# Mutating a minibinder against an Escherichia coli phage related tail protein

Target sequence: MSLRRKTQNCRLVLGVAKDSAEMAALRKQARQLGDNTAASADDAAGAQIIIAKAGGDVDAIQAATPVTLNMALANRRTMEENAALLMGMKSAFQLSNDKVAHIGDVLSMTMNKTAADFDGMSDALTYAAPVAKNAGVSIEETAAMVGALHDAKITGSMAGTGSRAVLSRLQAPTGKAWDALKELGVKTSDSKGNTRPVFTILKEMQASFEKNRLGTAQQAEYMKTIFGEEASSAAAVLMTAASTGKLDKLTAAFKASDGKTAELVNIMQDNLGGDFKEFQSAYEAVGTDLFDQQEGALRKLTQTATKVCVKTRRLDPEKQITGVNHRPHCRWCTGADCCHRCHWPRSLAGYHWHQCHHRGSRRNGGNLHDGWQCCYDGHRGD

Starting binder sequence: GKSLKERLREIQFRFQQDIGMVKMKIINDGEDGDVDDDEVDRLLARKLKKFERDLRRAIEEDRQ

This is the structural model for those sequences.
């Protein structure tokens, strides 16, 4: 669908005039995103339509479209898919337009800090989010639960239905579940009749198991009675994650997630800067019918991709050593005999020692300084 | 259908996303103590091989 057709569809959903300032702003945003990123203006306009259909006004569209783009850069999904997830979560938790950026950052951090991927998150939150909202559980806490379940290989819809069952069974327990919680001495409501925090209830259940020295069979019976057979595995994972502090750590990280999507975009922009221009230049040669020119373009594209991989490898801060980045460390002084003497055992690959001699430093290439313990290049020996 | 140029842009975008995910793995593993250099090298090599393969396939399909 062309940019003009997508922009027209967005105008019709919003009910604004074709020449309005609102439509001019949206057209400008779509073009700027298409010009300044790897995403197309058509993709940006597609996200604008989805946000408009979700009830977003022009301000919400302008706020959410860059968030949607940044999420797409970070997770290999289309802008339309990310916009749908983002606005679905906004709707399920009944959050205002000014929270849209935060929702995106929570989702991005969950997929970055846990084993939850895009499909797993989308499926799980479809089931869990409405019940979590009704139980007074925040989006950050819900994401922590879903993420912890994914780390334990309870994924997708099973993470969602497991979370939903835990939330619903603790919100208003009846019958045997009520009796079992009472036996454990665990209250689910406070003195005012309000539901107590779910993570606190889970911690108290685990503490009660330990206080009463319950065996594994007795614990399993309580879990089955309280949560039911199908949800007891998810409940057990969540109780452990609550008691070890994992849920609290994830929740705190997600509450402090503002800027996470932008951080991921900054990493992507390093990949897109000068290297992107080199990729783009190579595309121009591919349009020819001449086989040699096409092979030349493929070689340049591969060389550029190799360069990106090398830059990525150097990001490990624990492998950075003072002086290494301004000159390649020289494992070789002069002559082939020096290279043999500078051979490091594999077990010491994290240490750039040369059982070396003093520098016999010469203008034979990248020589090392005299006085070096090994060919450790704090000064390019030449 | 998509032009060859559009297909190559999509292949590049996916490659750069893959590299971004490797960068975040390096950062996250660094928080836990140590990055496994061999694992990172294997991931990067796999992403590079996929990129090269996808490029060749796209050009071959365009030529018939």
């Amino acid at each position: 669908m062309s940019l003009r057709r997508k922009t027209q569809n967005c105008r019709l959903v919003l009910g604004v005039a074709k020449d309005s300032a609102e439509m001019a702003a949206l057209r400008k945003q779509a073009r700027q995103l298409g010009d300044n990123t790897a995403a197309s203006a058509d993709d940006a306009a597609g996200a604008q339509i989805i946000i408009a259909k979700a009830g977003g006004d022009v301000d919400a569209i302008q706020a959410a479209t860059p968030v949607t783009l940044n999420m797409a850069l970070a997770n290999r999904r289309t802008m339309e898919e990310n916009a749908a997830l983002l606005m679905g979560m906004k709707s399920a938790f009944q959050l205002s337009n000014d929270k849209v950026a935060h929702i995106g950052d929570v989702l991005s951090m969950t997929m970055n800090k846990t084993a939850a991927d895009f499909d797993g998150m989308s499926d799980a939150l479809t089931y869990a989010a409405p019940v979590a909202k009704n139980a007074g559980v925040s989006i950050e806490e819900t994401a922590a639960m879903v993420g912890a379940l994914h780390d334990a290989k309870i994924t997708g819809s099973m993470a969602g239905t497991g979370s939903r069952a835990v939330l619903s069974r603790l919100q208003a327990p009846t019958g045997k579940a009520w009796d079992a919680l009472k036996e454990l001495g665990v209250k689910t409501s406070d003195s005012k009749g309000n539901t107590r925090p779910v993570f606190t209830i889970l911690k108290e259940m685990q503490a009660s198991f330990e206080k009463n020295r319950l065996g594994t069979a007795q614990q399993a019976e309580y879990m089955k009675t309280i949560f039911g057979e199908e949800a007891s595995s998810a409940a057990a994972v969540l109780m452990t994650a609550a008691s070890t502090g994992k849920l609290d750590k994830l929740t705190a990280a997600f509450k402090a997630s503002d800027g996470k999507t932008a951080e991921l975009v900054n990493i992507m922009q390093d990949n897109l800067g000068g290297d992107f221009k080199e990729f783009q230049s190579a595309y121009e040669a591919v349009g020819t019918d001449l086989f040699d020119q096409q092979e030349g373009a493929l070689r340049k594209l591969t060389q550029t991709a190799t360069k990106v991989c090398v830059k990525t490898r150097r990001l490990d801060p624990e492998k950075q050593i003072t002086g290494v980045n301004h000159r390649p460390h020289c494992r070789w002084c002069t002559g082939a005999d020096c290279c043999h003497r500078c051979h490091w055992p594999r077990s010491l690959a994290g240490y750039h020692w040369h059982q070396c001699h003093h520098r016999g430093s010469r203008r034979n290439g990248g020589n090392l300084h005299d006085g070096w313990q090994c060919c450790y290049d704090g000064h390019r020996g030449d | 259908g998509k032009s060859l140029k559009e297909r190559l842009r999509e292949i590049q975008f996916r490659f750069q996303q893959d590299i971004g995910m490797v960068k975040m793995k390096i950062i996250n593993d660094g928080e836990d103590g140590d990055v496994d250099d061999d694992e990172v090298d294997r991931l990067l090599a796999r992403k590079l091989k996929k990129f090269e393969r996808d490029l060749r396939r796209a050009i071959e399909e365009d030529r018939q």

None of these binders was made or assayed, so all structures and binding outcomes are predictions.

## 1. L44A

L44A was disfavored by the calculation. In binder helix 2, L44 had rested against target C309, T312 and R313. The candidate could not be placed reliably, possibly because alanine was too short to fill that space.

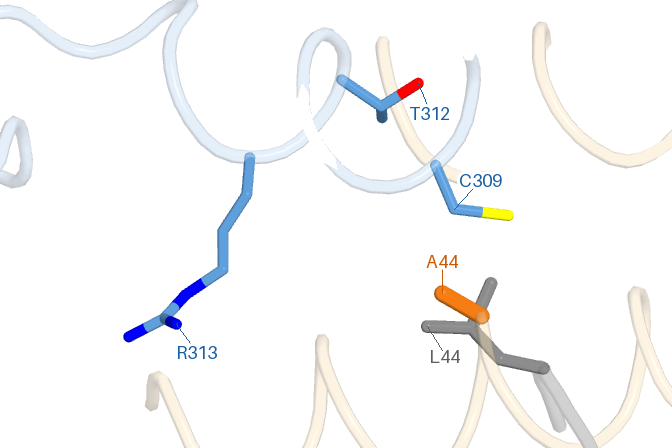
L44A near target C309, T312 and R313, with the old side chain gray, the new one orange and target residues blue. Throughout, dashed lines are the polar contacts of just the one model drawn; the text follows the consensus of the predictions, so the two can differ.

## 2. L8Y and L44R

With L8Y and L44R, predicted binding was weaker. Binder L8, in helix 1, had contacted target Y283 and V286, while L44 had lain against target R313. No dependable binding mode emerged. Either a bulky tyrosine or repulsion between arginines could have been responsible.

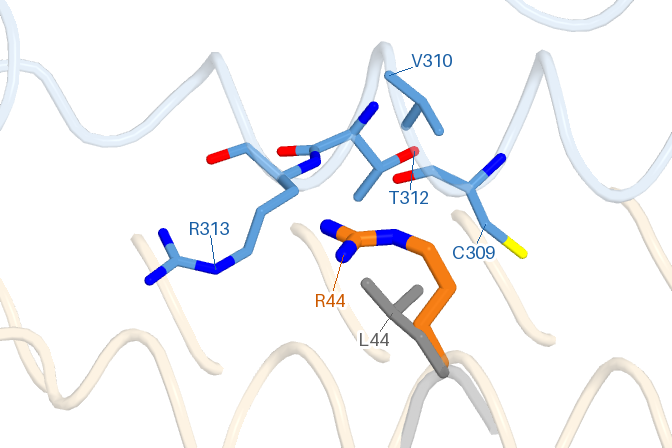
L44R overlaid on the parent pose, beside target C309, T312 and R313.

## 3. E52D

E52D came out behind in the prediction. Binder E52, in helix 2, had only grazed target T302, and aspartate kept its charge. The candidate's placement was uncertain, and the contacts did not explain the loss.

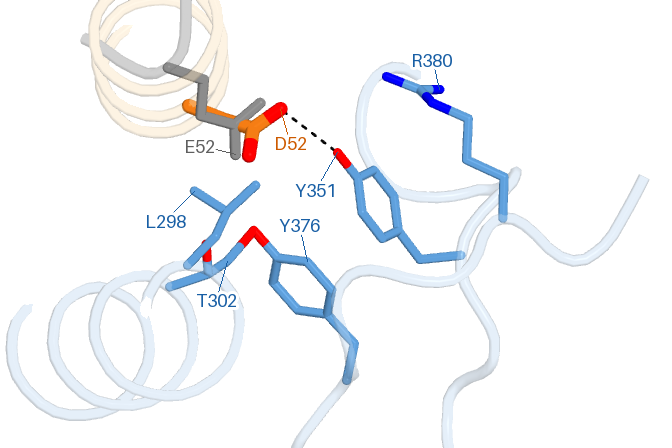
E52D with target residues including L298 and T302.

## 4. Q12I

Predicted affinity rose with Q12I, and this candidate became the parent sequence. In helix 1, glutamine had touched target F276 and F279; isoleucine lay against F279 and Y283. A nonpolar side chain probably suited these aromatic rings better than an amide. Binder I27 also gained contact with target I267.

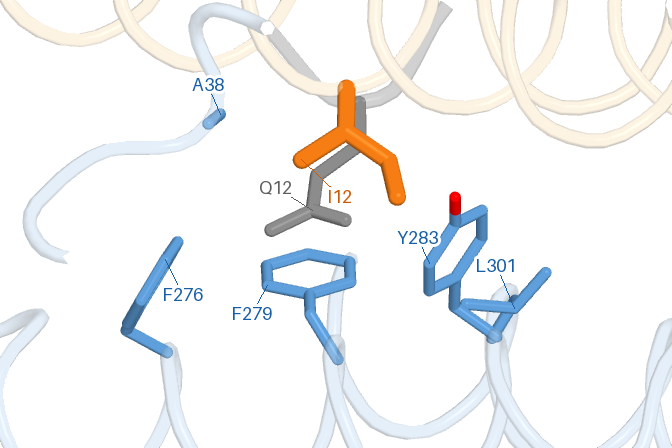
Q12I among target F276, F279 and Y283.

## 5. F15M, K23E and E31D

Together, F15M, K23E and E31D were strongly disfavored by the calculation. Along helix 1, F15 had nestled among target F279, A305, V308 and C309, K23 had hydrogen-bonded to the backbone of target I267 and M268, and E31 had only brushed target I321. The new complex was uncertain. Losing the aromatic ring or lysine's hydrogen-bond donor could have mattered.

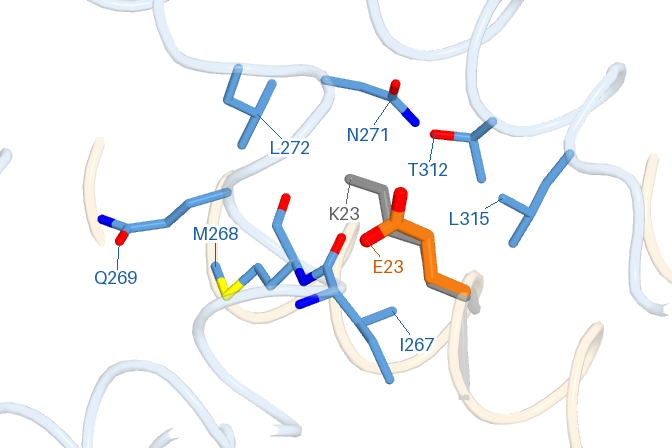
K23E superimposed on the parent pose, near target I267, M268 and L315.

## 6. K5R

K5R left predicted binding essentially unchanged and was not kept. Early in helix 1, lysine had touched target Y283 and formed a salt bridge with target E284. Arginine instead lay against E284 and hydrogen-bonded to its backbone, while binder K23 lost its hydrogen bond to target I267. These changes apparently balanced out.

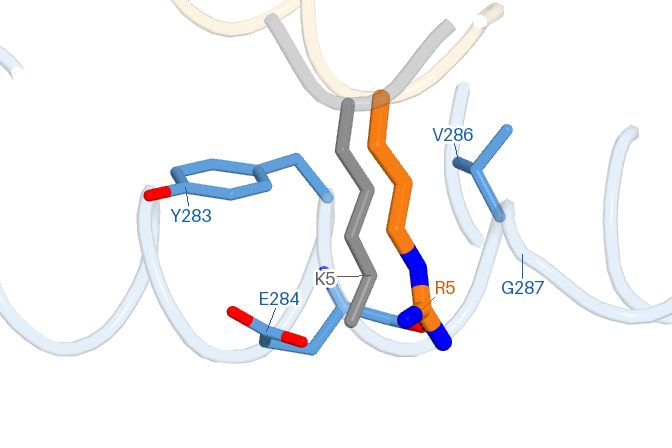
K5R beside target Y283 and E284.

## 7. D41Q

Predicted affinity fell sharply with D41Q. The helix 2 aspartate had formed a salt bridge with target R313, which neutral glutamine could not reproduce. That charge pair was probably important, although the candidate gave no reliable structure to inspect.

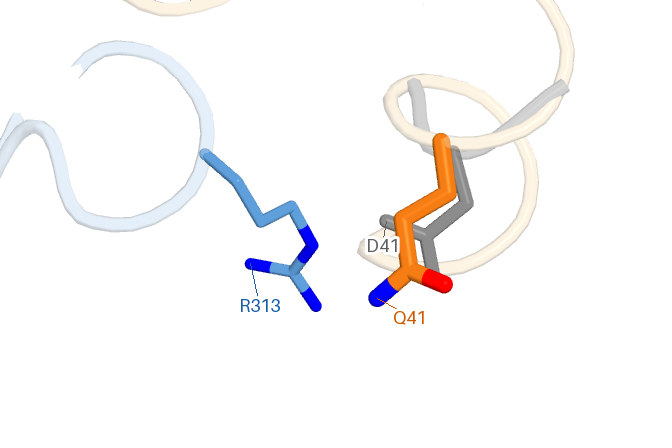
D41Q overlaid on the parent pose, next to target R313.

## 8. M21Q and I27M

M21Q with I27M came out ahead in the prediction, and both helix 1 mutations entered the parent sequence. Q21 kept methionine's contact with target R76. I27 had touched target I267, L315 and Q320, whereas M27 only skimmed target L264. Elsewhere, binder R9 gained a hydrogen bond to the target A39 backbone, and binder F13 and M24 reached target L69 and N112, respectively. The benefit may have been indirect, since the mutated residues' contacts did not explain it.

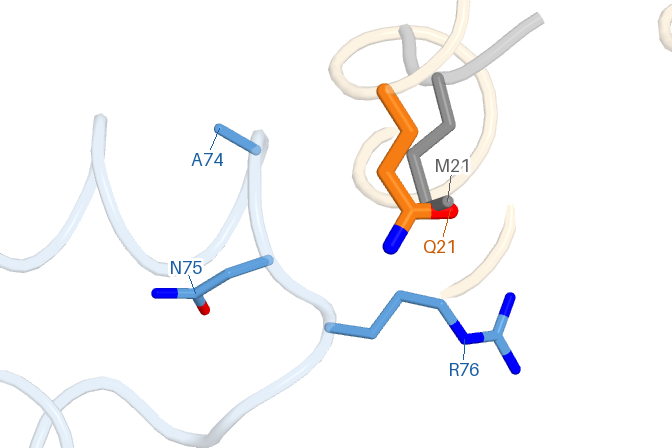
M21Q near target A74, N75 and R76.

## 9. I26K

Predicted binding was much weaker with I26K. Late in helix 1, isoleucine had rested on target T312, and the candidate had no trustworthy placement. A second positive charge one turn from binder K23 may have been hard to accommodate.

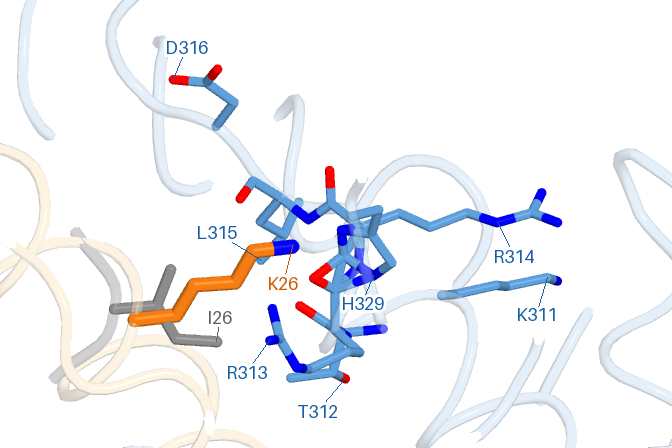
I26K superimposed on the parent pose, near target T312, R313 and L315.

## 10. Q17W, Q21E and L55F

The candidate carrying Q17W, Q21E and L55F came out far behind in the prediction. Binder Q17 had hydrogen-bonded to the backbone of target A72 and R77, and binder Q21 had touched target R76. In helix 2, L55 had met target L298 and L301. Lost hydrogen bonds or crowding by the new rings were plausible causes, but the modelled complex was too uncertain to tell.

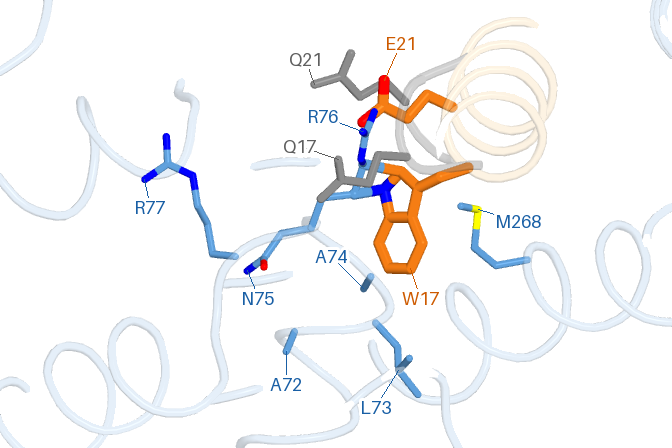
Q17W and Q21E beside target A72, R76 and R77.

## 11. K23L, I26K and G30K

The combination of K23L, I26K and G30K was strongly favored by the calculation and became the parent sequence. Binder L23 gave up lysine's hydrogen bond to target M268, but kept contact with T312 and L315 and added L264. Where I26 had simply touched target T312, K26 hydrogen-bonded to the backbone of T312, R313 and L315. Binder K30 lay against target E318, which glycine had scarcely reached.

Lysine can cap exposed carbonyls at a helix end, and K26 may have done so here. Because I26K alone had been disfavored, it apparently needed one or both accompanying mutations, perhaps to remove the neighboring K23 charge.

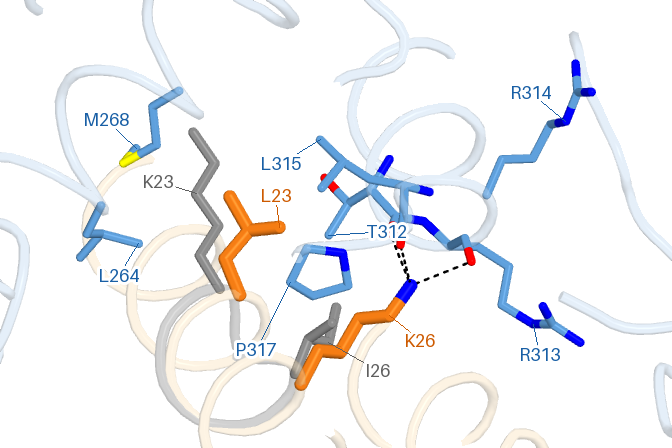
K23L and I26K among target L264, T312, R313 and L315.

## 12. L48T and F51W

With L48T and F51W, predicted affinity fell steeply. In helix 2, L48 had contacted target A305, T306 and C309, while T48 met T302 and T306. Binder F51 had sat among target F279, L301 and A305, but W51 merely grazed R76. The binder shifted, and its L4 and L8 lost target V286. This nonpolar patch seemed sensitive to side-chain shape.

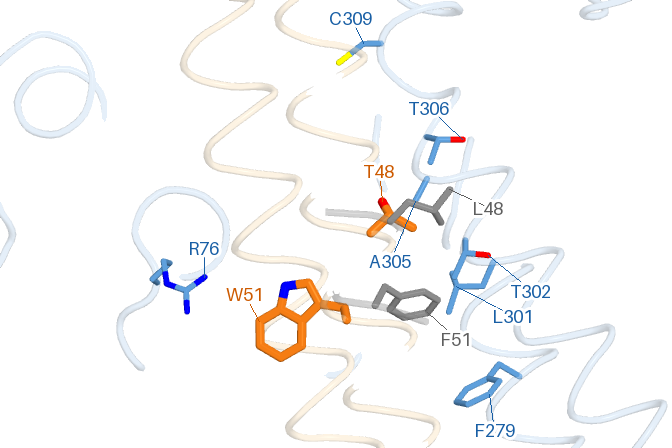
L48T and F51W with target R76, F279, L301, A305 and T306.

## 13. E31W and L44G

The calculation disfavored E31W with L44G. Binder E31 had formed salt bridges with target K113 and K260, whereas tryptophan made only faint contact with K113. Glycine reduced L44's packing against target C309, T312 and R313 to a light touch on C309. Either loss could have contributed, as could glycine's tendency to destabilize helices.

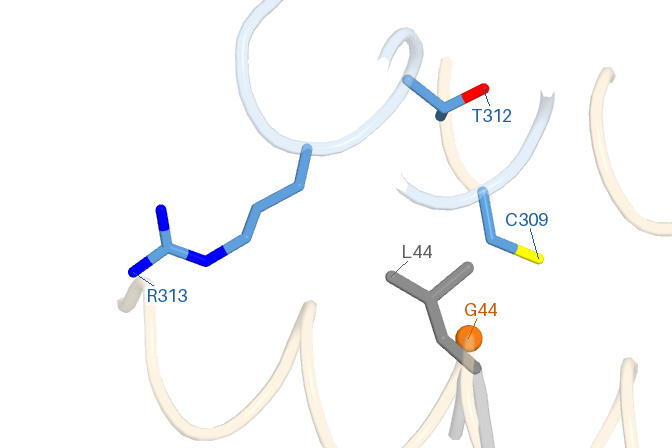
L44G beside target C309, T312 and R313.

## 14. I19V, L23F and K26E

Predicted binding was far weaker with I19V, L23F and K26E. Binder V19 kept isoleucine's contact with target T312 but lost V308, and binder F23 touched the same residues as leucine had. E26 replaced lysine's backbone hydrogen bonds with a salt bridge to target R313. The binder moved, separating its L4 and L8 from target V286. The new charge pair apparently could not offset these losses.

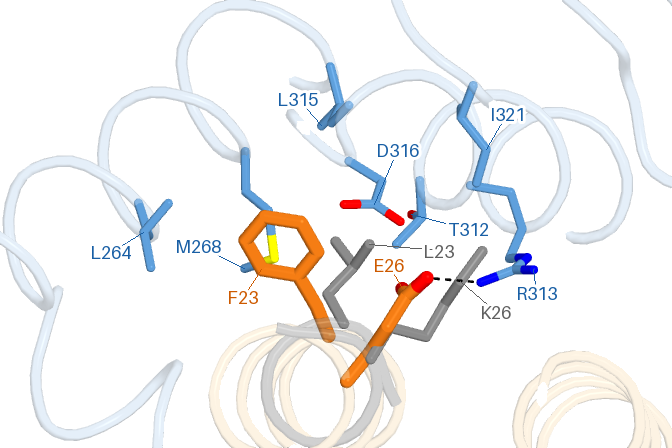
L23F and K26E near target L264, T312, R313 and L315.

## 15. N28V

N28V was favored by the calculation and was kept. Near the end of helix 1, asparagine had hardly reached target N112 and K260. Valine settled against target M109, N112 and K113, probably supplying useful nonpolar surface. Binder D32 also gained a salt bridge with target K113, and binder K47 no longer sat near the like-charged target R76.

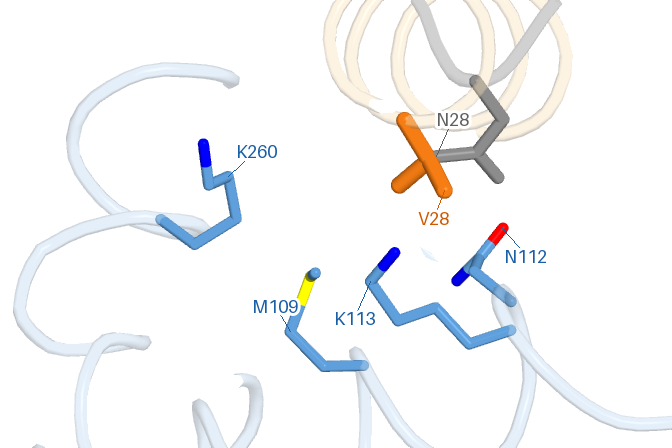
N28V among target M109, N112 and K113.

## The best design

Candidate 15 was the best overall and came out far ahead of the start in the prediction, with a confidently modelled interface. It carried Q12I, M21Q, K23L, I26K, I27M, N28V and G30K, all in helix 1.

Final binder sequence: GKSLKERLREIIFRFQQDIGQVLMKKMVDKEDGDVDDDEVDRLLARKLKKFERDLRRAIEEDRQ

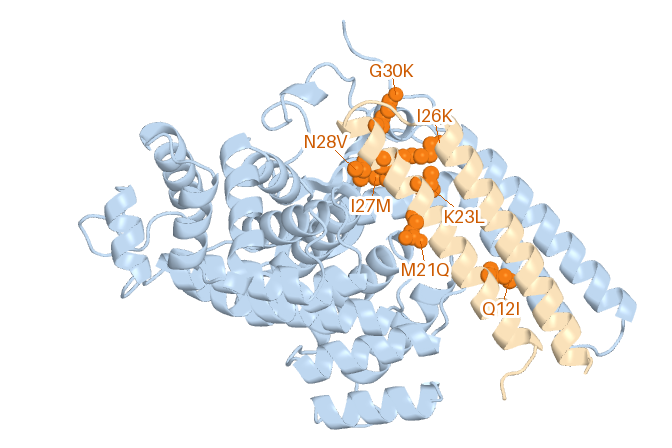
The final complex, with the target pale blue, the binder pale orange and side chains that differ from the start as orange spheres.

## What the predictions favored

The predictions favored a nonpolar binder face, made of I12, F15, I19, L44, L48, F51 and L55, against target F279, Y283 and the helix from L298 to T312. Binder L4 and L8 extended it to target V286, and valine suited position 28, beside target M109. Among the retained mutations, only Q12I and N28V showed a predicted benefit on their own.

Around that face, the preferred binder had specific polar partners: D41 for target R313, acidic residues at 31 and 32 for target K260 and K113, and Q17 for the backbone of target A72 and R77. Lysine at 26 was favored in the company of L23 and K30.

The calculations argued against neutralizing binder D41, shortening E52, shrinking L44 or introducing K26 alone. Combinations that put larger aromatics at 8, 17, 23, 31, 51 or 55, or glutamate at 23 or 26, were also disfavored, although those mutations were never tested singly.